The target is a UDP-glucose--lipooligosaccharide glucosyltransferase from Vibrionaceae.

Target sequence: MTPGELGCFASHYLLWEKCVQIDEPIVVIEDDAQLEPWFDDSFDDLAAFTPYGYLRLFVNGRYRPFTVIDKSQRHKVVHYHRGPGATRAYFITPSAASKFIASAHEWILAVDDYMDQFWNNNVPCRGLMPGVVKNETDFVSSVGKGEKVSKINRLTREIYNFRCALSRKWYLFRHPPSKG

Starting nanobody, numbered sequentially along the chain: EVQLVESGGGLVQPGGSLRLSCAASGFTSKYYTMAWFRQAPGKEREGVSGIISGSGNTYYADSVKGRFTISSDNAKNTVYLQMNSLRPEDTAVYYCARVDVVIHGHLKEEVYDYWGKGTLVTVSS

All structures and effects described here are computed predictions of the binding interface, not measurements.

## Mutant 1: V99S + V102N

In the nanobody's CDR3, V99 grazes target K18, while V102 pairs backbone to backbone with target V27 and rests against V27 and F43. The mutant scores far below the starting design and has no reliable pose. Both mutations make a greasy side chain polar, which probably costs most at the hydrophobic contact of 102.

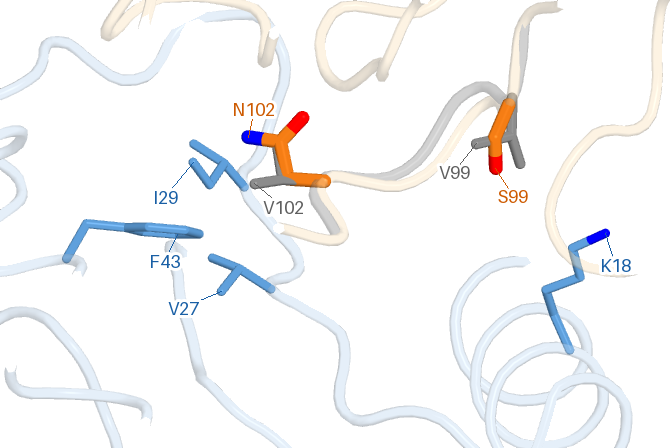
V102N and V99S overlaid on the starting pose near target K18, V27, I29 and F43, with old side chains gray, new ones orange and target residues blue. These views use one predicted model apiece and draw its polar contacts as dashes; some don't hold up in repeat predictions, and the text doesn't count them.

## Mutant 2: I52V + V111L

I52 in CDR2 touches target F43. V111 in CDR3 contacts target I22 and makes a backbone hydrogen bond to K18. Predicted binding is greatly reduced, with no dependable placement. Both residues stay hydrophobic, so lost reach at 52 or extra bulk at 111 may be responsible.

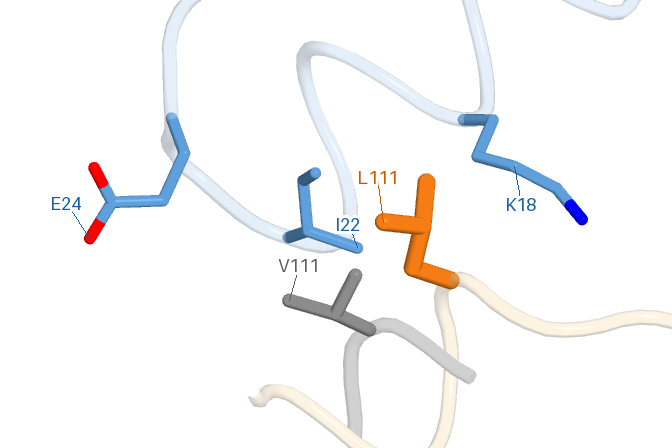
V111L beside target K18, I22 and E24.

## Mutant 3: S55N + I103V

S55 in CDR2 touches target F39 and hydrogen-bonds to D40, and I103 in CDR3 lies against target I22. Predicted binding is essentially unchanged, so the starting design remains the running best. N55 touches D40 without the bond, and V103 reaches I22 and E24. Binder H104 gains a backbone bond to target P25, perhaps offsetting those lost at binder K30, G56 and V111.

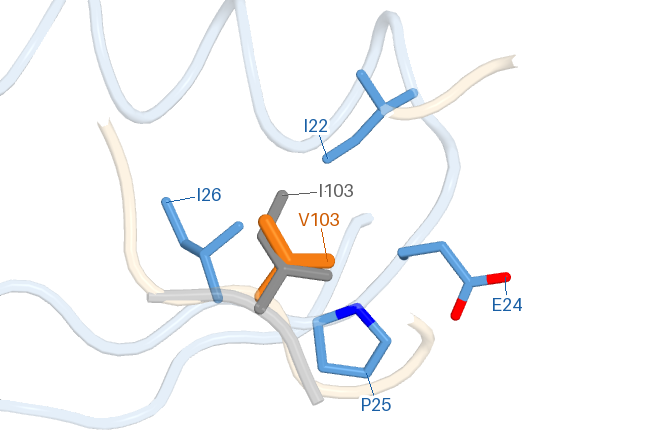
I103V with target I22, E24, P25 and I26.

## Mutant 4: N57S + H104E

N57 in CDR2 and H104 in CDR3 both lean on target F43. The mutant comes out far behind in the prediction and finds no convincing pose. Serine may cover too little of the ring, and glutamate would bring negative charge to a helix that already carries D40 and D44.

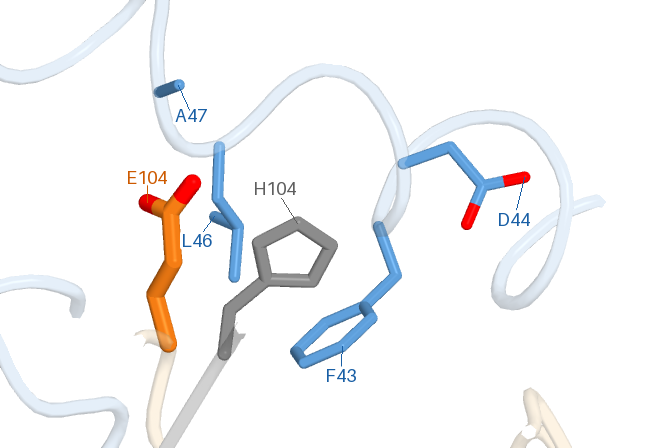
H104E near target F43, D44, L46 and A47.

## Mutant 5: K30N + S55Y

K30 in CDR1 touches target D31, bonds to it through its own backbone, and also bonds to the backbone of A33. S55 meets target F39 and D40. The predicted effect is negative, and the pose is uncertain. Losing a positive charge near D31 could matter, as could crowding by tyrosine.

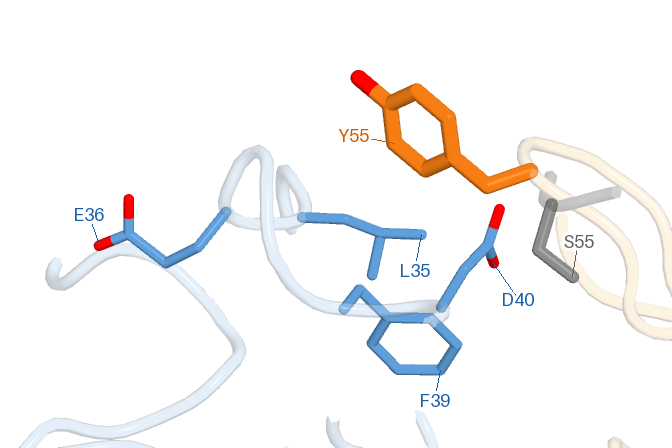
S55Y near target L35, E36, F39 and D40.

## Mutant 6: K30T + D113E

K30 contacts target D31 and A33, and D113 in CDR3 forms a salt bridge with target K18. This pair scores below the running best. T30 hydrogen-bonds to D31 but loses A33, and E113 keeps the salt bridge. Backbone bonds from binder G56 to target D40 and from binder V111 to K18 disappear, suggesting a slightly shifted fit.

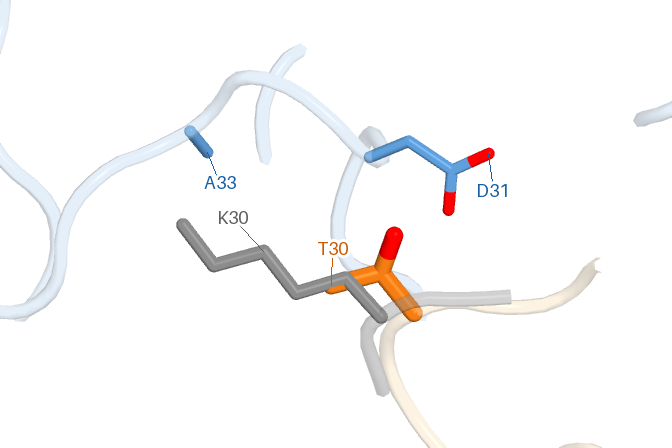
K30T with target D31 and A33.

## Mutant 7: Y31S + I103D

Y31 in CDR1 covers target I29 and L35 and bonds to the backbone of A33. I103 contacts target I22. Predicted binding is sharply reduced, and no trustworthy pose emerges. Serine probably cannot span the tyrosine's site, while aspartate puts a like charge near target E24.

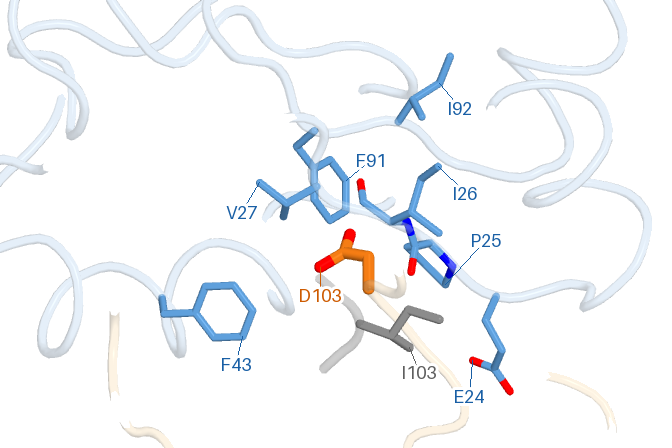
I103D overlaid on the starting pose, with target residues including E24, P25, I26 and V27.

## Mutant 8: N57S + K108Y

N57 touches target F43, and K108 in CDR3 is salt-bridged to target E24. The predicted effect is strongly negative, leaving the binding mode unresolved. Tyrosine cannot supply the charge pair, but N57S also appears in mutant 4, so either mutation could be the cause.

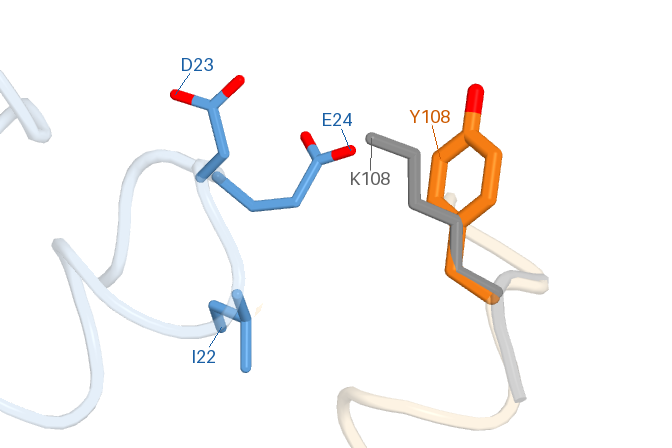
K108Y overlaid on the starting pose beside target I22, D23 and E24.

## Mutant 9: G54D + D113E

G54 in CDR2 only brushes target L35, and D113 pairs with target K18. The mutant scores far below the running best, without a credible pose. Since E113 can hold its salt bridge in mutant 6, G54D is the likelier cause: it restricts the loop and sets a charge beside a leucine.

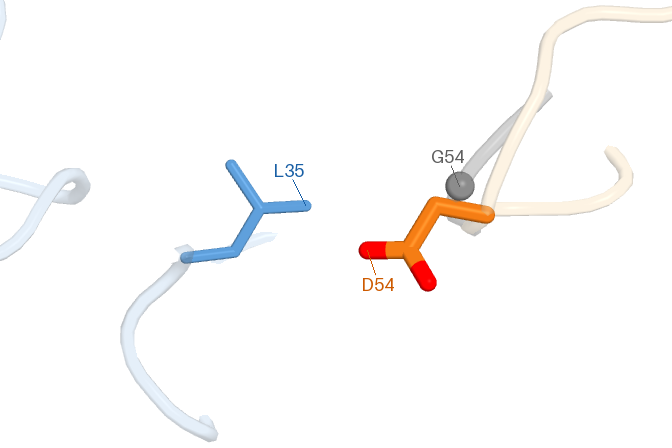
G54D next to target L35.

## Mutant 10: V101L + K108N

V101 in CDR3 sits against target I26, and K108 pairs with target E24. In the prediction this mutant comes out far behind and cannot be placed reliably. Asparagine gives up the positive charge, and leucine may fit poorly where the loop runs along the target's strand.

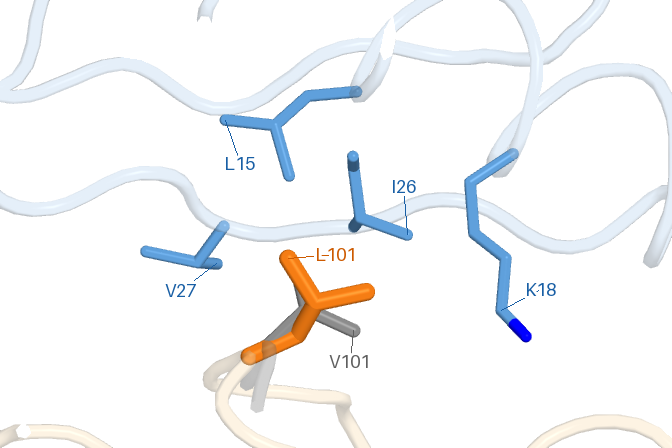
V101L among target L15, K18, I26 and V27.

## Mutant 11: Y31R + S55D

Y31 contacts target I29, A33 and L35, while S55 contacts target F39 and D40. The mutant scores about level with the running best and is not carried forward. R31 bonds to the backbone of target I29, E30 and D31, and binder I52 picks up F39. D55 hardly meets D40, and binder K30 and G56 lose hydrogen bonds. A useful arginine may be masked by repulsion between the two aspartates.

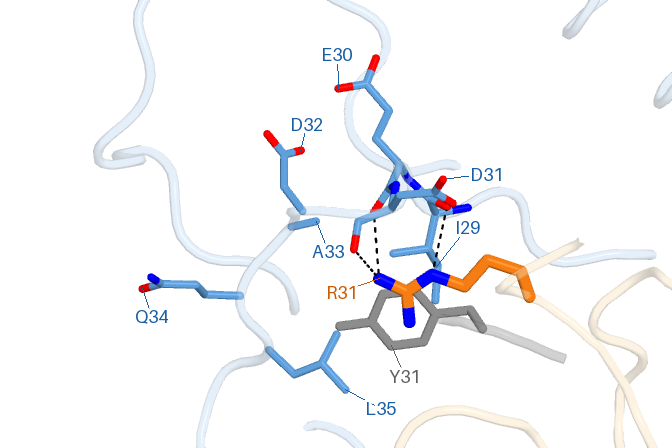
Y31R beside the target stretch from I29 to L35.

## Mutant 12: K30V + D113E

K30 bonds to target D31 and A33, and D113 to target K18. Predicted binding is much reduced, with no settled pose. Only position 30 differs from mutant 6, which suffers less. Threonine and valine have similar shapes, so the missing hydroxyl near D31 is a plausible explanation.

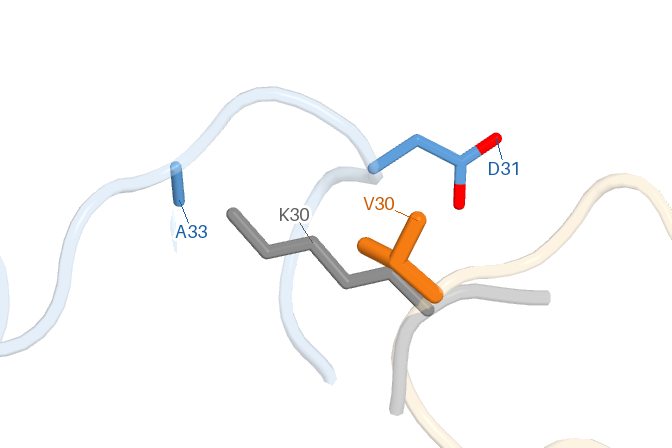
K30V with target D31 and A33.

## Mutant 13: V101L + H104E

In CDR3, V101 touches target I26 and H104 touches target F43. The predicted effect is again strongly negative, and the pose is unreliable. Each mutation has now scored poorly with two different partners, which casts doubt on both without isolating either.

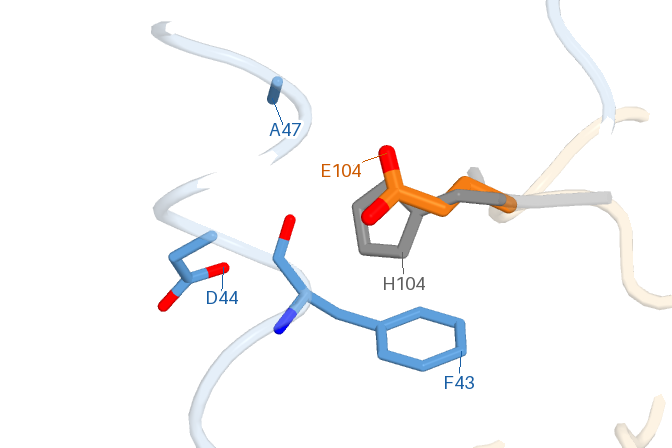
H104E near target F43, D44 and A47.

## Mutant 14: V102I + H106E

V102 pairs with the backbone of target V27 and contacts V27 and F43. H106, also in CDR3, touches and hydrogen-bonds to target E24. The mutant scores above the starting design and becomes the running best. I102 keeps the valine's contacts, while E106 scarcely reaches E24. Binder H104 gains a backbone bond to target P25 and contacts with P25 and F91. The loop probably seats better, though the two mutations cannot be separated.

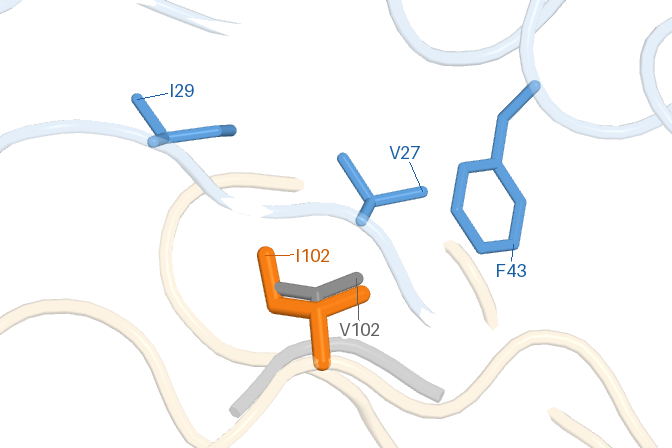
V102I with target V27, I29 and F43.

## Mutant 15: K30V + I102Y

K30 now bonds to the backbone of target D31 and A33, and I102 lies against target V27 and F43. The mutant comes out far behind the running best in the prediction, with no clear pose. Tyrosine may be too large for this site, although K30V is already suspect from mutant 12.

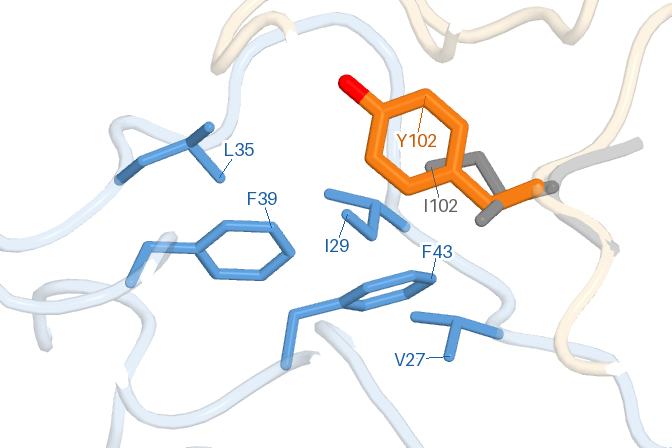
I102Y among target V27, I29, L35, F39 and F43.

## Mutant 16: N57Y + E110Q

In the running best, N57 touches target D40 and F43 and bonds to the D40 backbone. E110 in CDR3 has no consistent contact. Predicted binding is improved, and both mutations are carried forward. Y57 spans target D40, F43 and D44 and hydrogen-bonds to D44, while Q110 bonds to the backbone of target I22. Binder I52 gains F39, though binder H104 loses its side-on contact with P25. Broader cover of the helix and less negative charge near an acidic loop may both help.

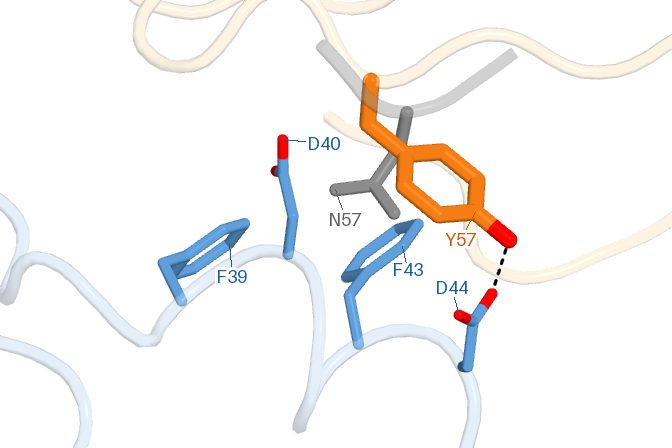
N57Y with target F39, D40, F43 and D44.

## Mutant 17: K108F + V111L

K108 lies along target E24 and forms a salt bridge with it. V111 contacts target I22 and K18. The pair scores far below the running best and yields no dependable pose. This is the third poor result with an uncharged residue at 108, but V111L also features in mutant 2 and may share the blame.

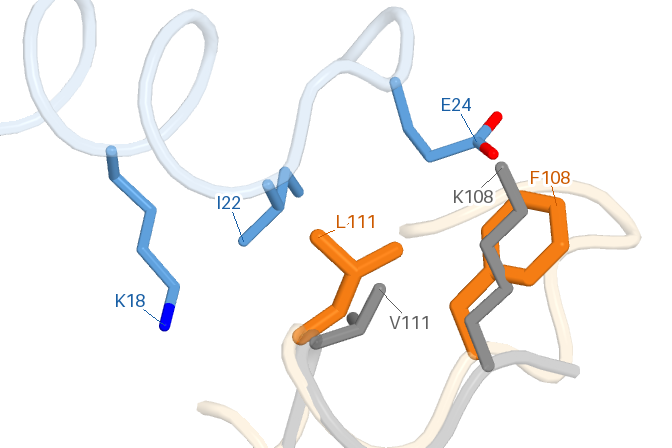
V111L and K108F overlaid on the running best's pose near target K18, I22 and E24.

## Mutant 18: Y31R + K108R

Y31 touches target I29, E30, D31 and L35 and bonds to the A33 backbone, while K108 pairs with target E24. The predicted effect is positive, making this the running best. R31 bonds to the backbone of I29, E30 and D31, though binder K30 loses its own bonds. R108 keeps the salt bridge and adds bonds to the backbone of target I22 and D23. Binder H104 regains contact with P25, and binder E106 no longer sits close to the like-charged E24. Arginine's multiple hydrogen-bond donors likely suit both acidic loops.

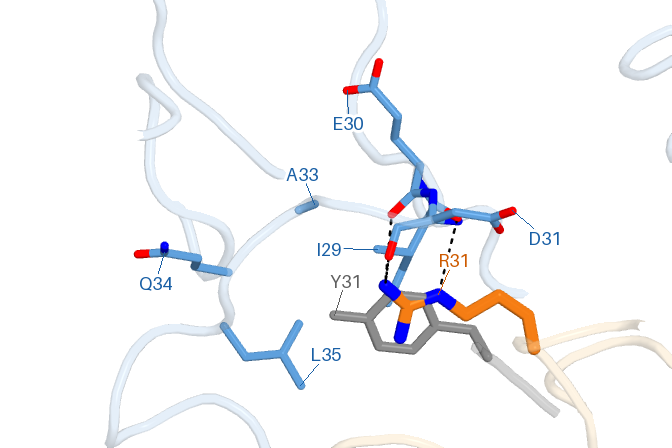
Y31R with target I29, E30, D31, A33, Q34 and L35.

## The overall best design

Mutant 18 is the best design, carrying Y31R + N57Y + V102I + H106E + K108R + E110Q. It scores far above the starting nanobody, and its interface is predicted with confidence.

Final sequence: EVQLVESGGGLVQPGGSLRLSCAASGFTSKRYTMAWFRQAPGKEREGVSGIISGSGYTYYADSVKGRFTISSDNAKNTVYLQMNSLRPEDTAVYYCARVDVIIHGELREQVYDYWGKGTLVTVSS

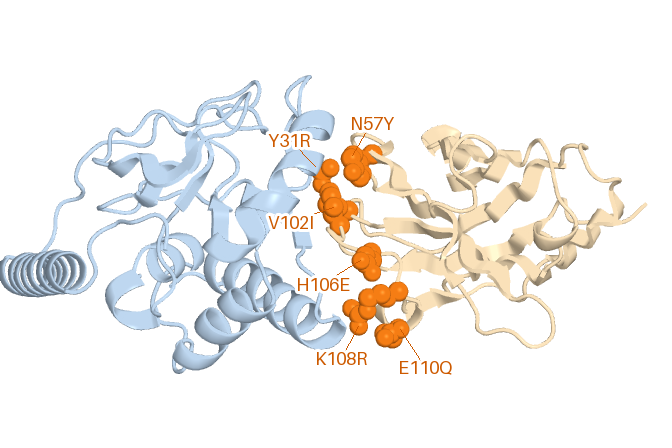
The whole final complex, with the target pale blue, the nanobody pale orange and the side chains that differ from the start as orange spheres.

## What this target wants

The predictions favor a hydrophobic core with backbone pairing along the target's P25 to V27 stretch. Binder V101 meets target I26, and binder I102 meets V27, I29 and F43, a site that appears to suit a branched aliphatic side chain. Binder I52, Y57 and H104 gather around target F43, with the tyrosine also bonding to D44 and the histidine reaching L46, A47 and F91. Binder V111 covers target I22.

Around this core, the predictions favor arginine at binder 31 and 108, facing the target's acidic loops and their backbone. They also favor keeping binder K30 by target D31, S55 by target D40, and D113 paired with target K18.

Changes to avoid in the binder include removing the charge at 108, valine at 30, serine at 31 or 57, acids at 54, 103 or 104, asparagine or tyrosine at 102, and leucine at 101 or 111. Every mutation was scored as part of a pair, so these preferences for individual positions remain inferences.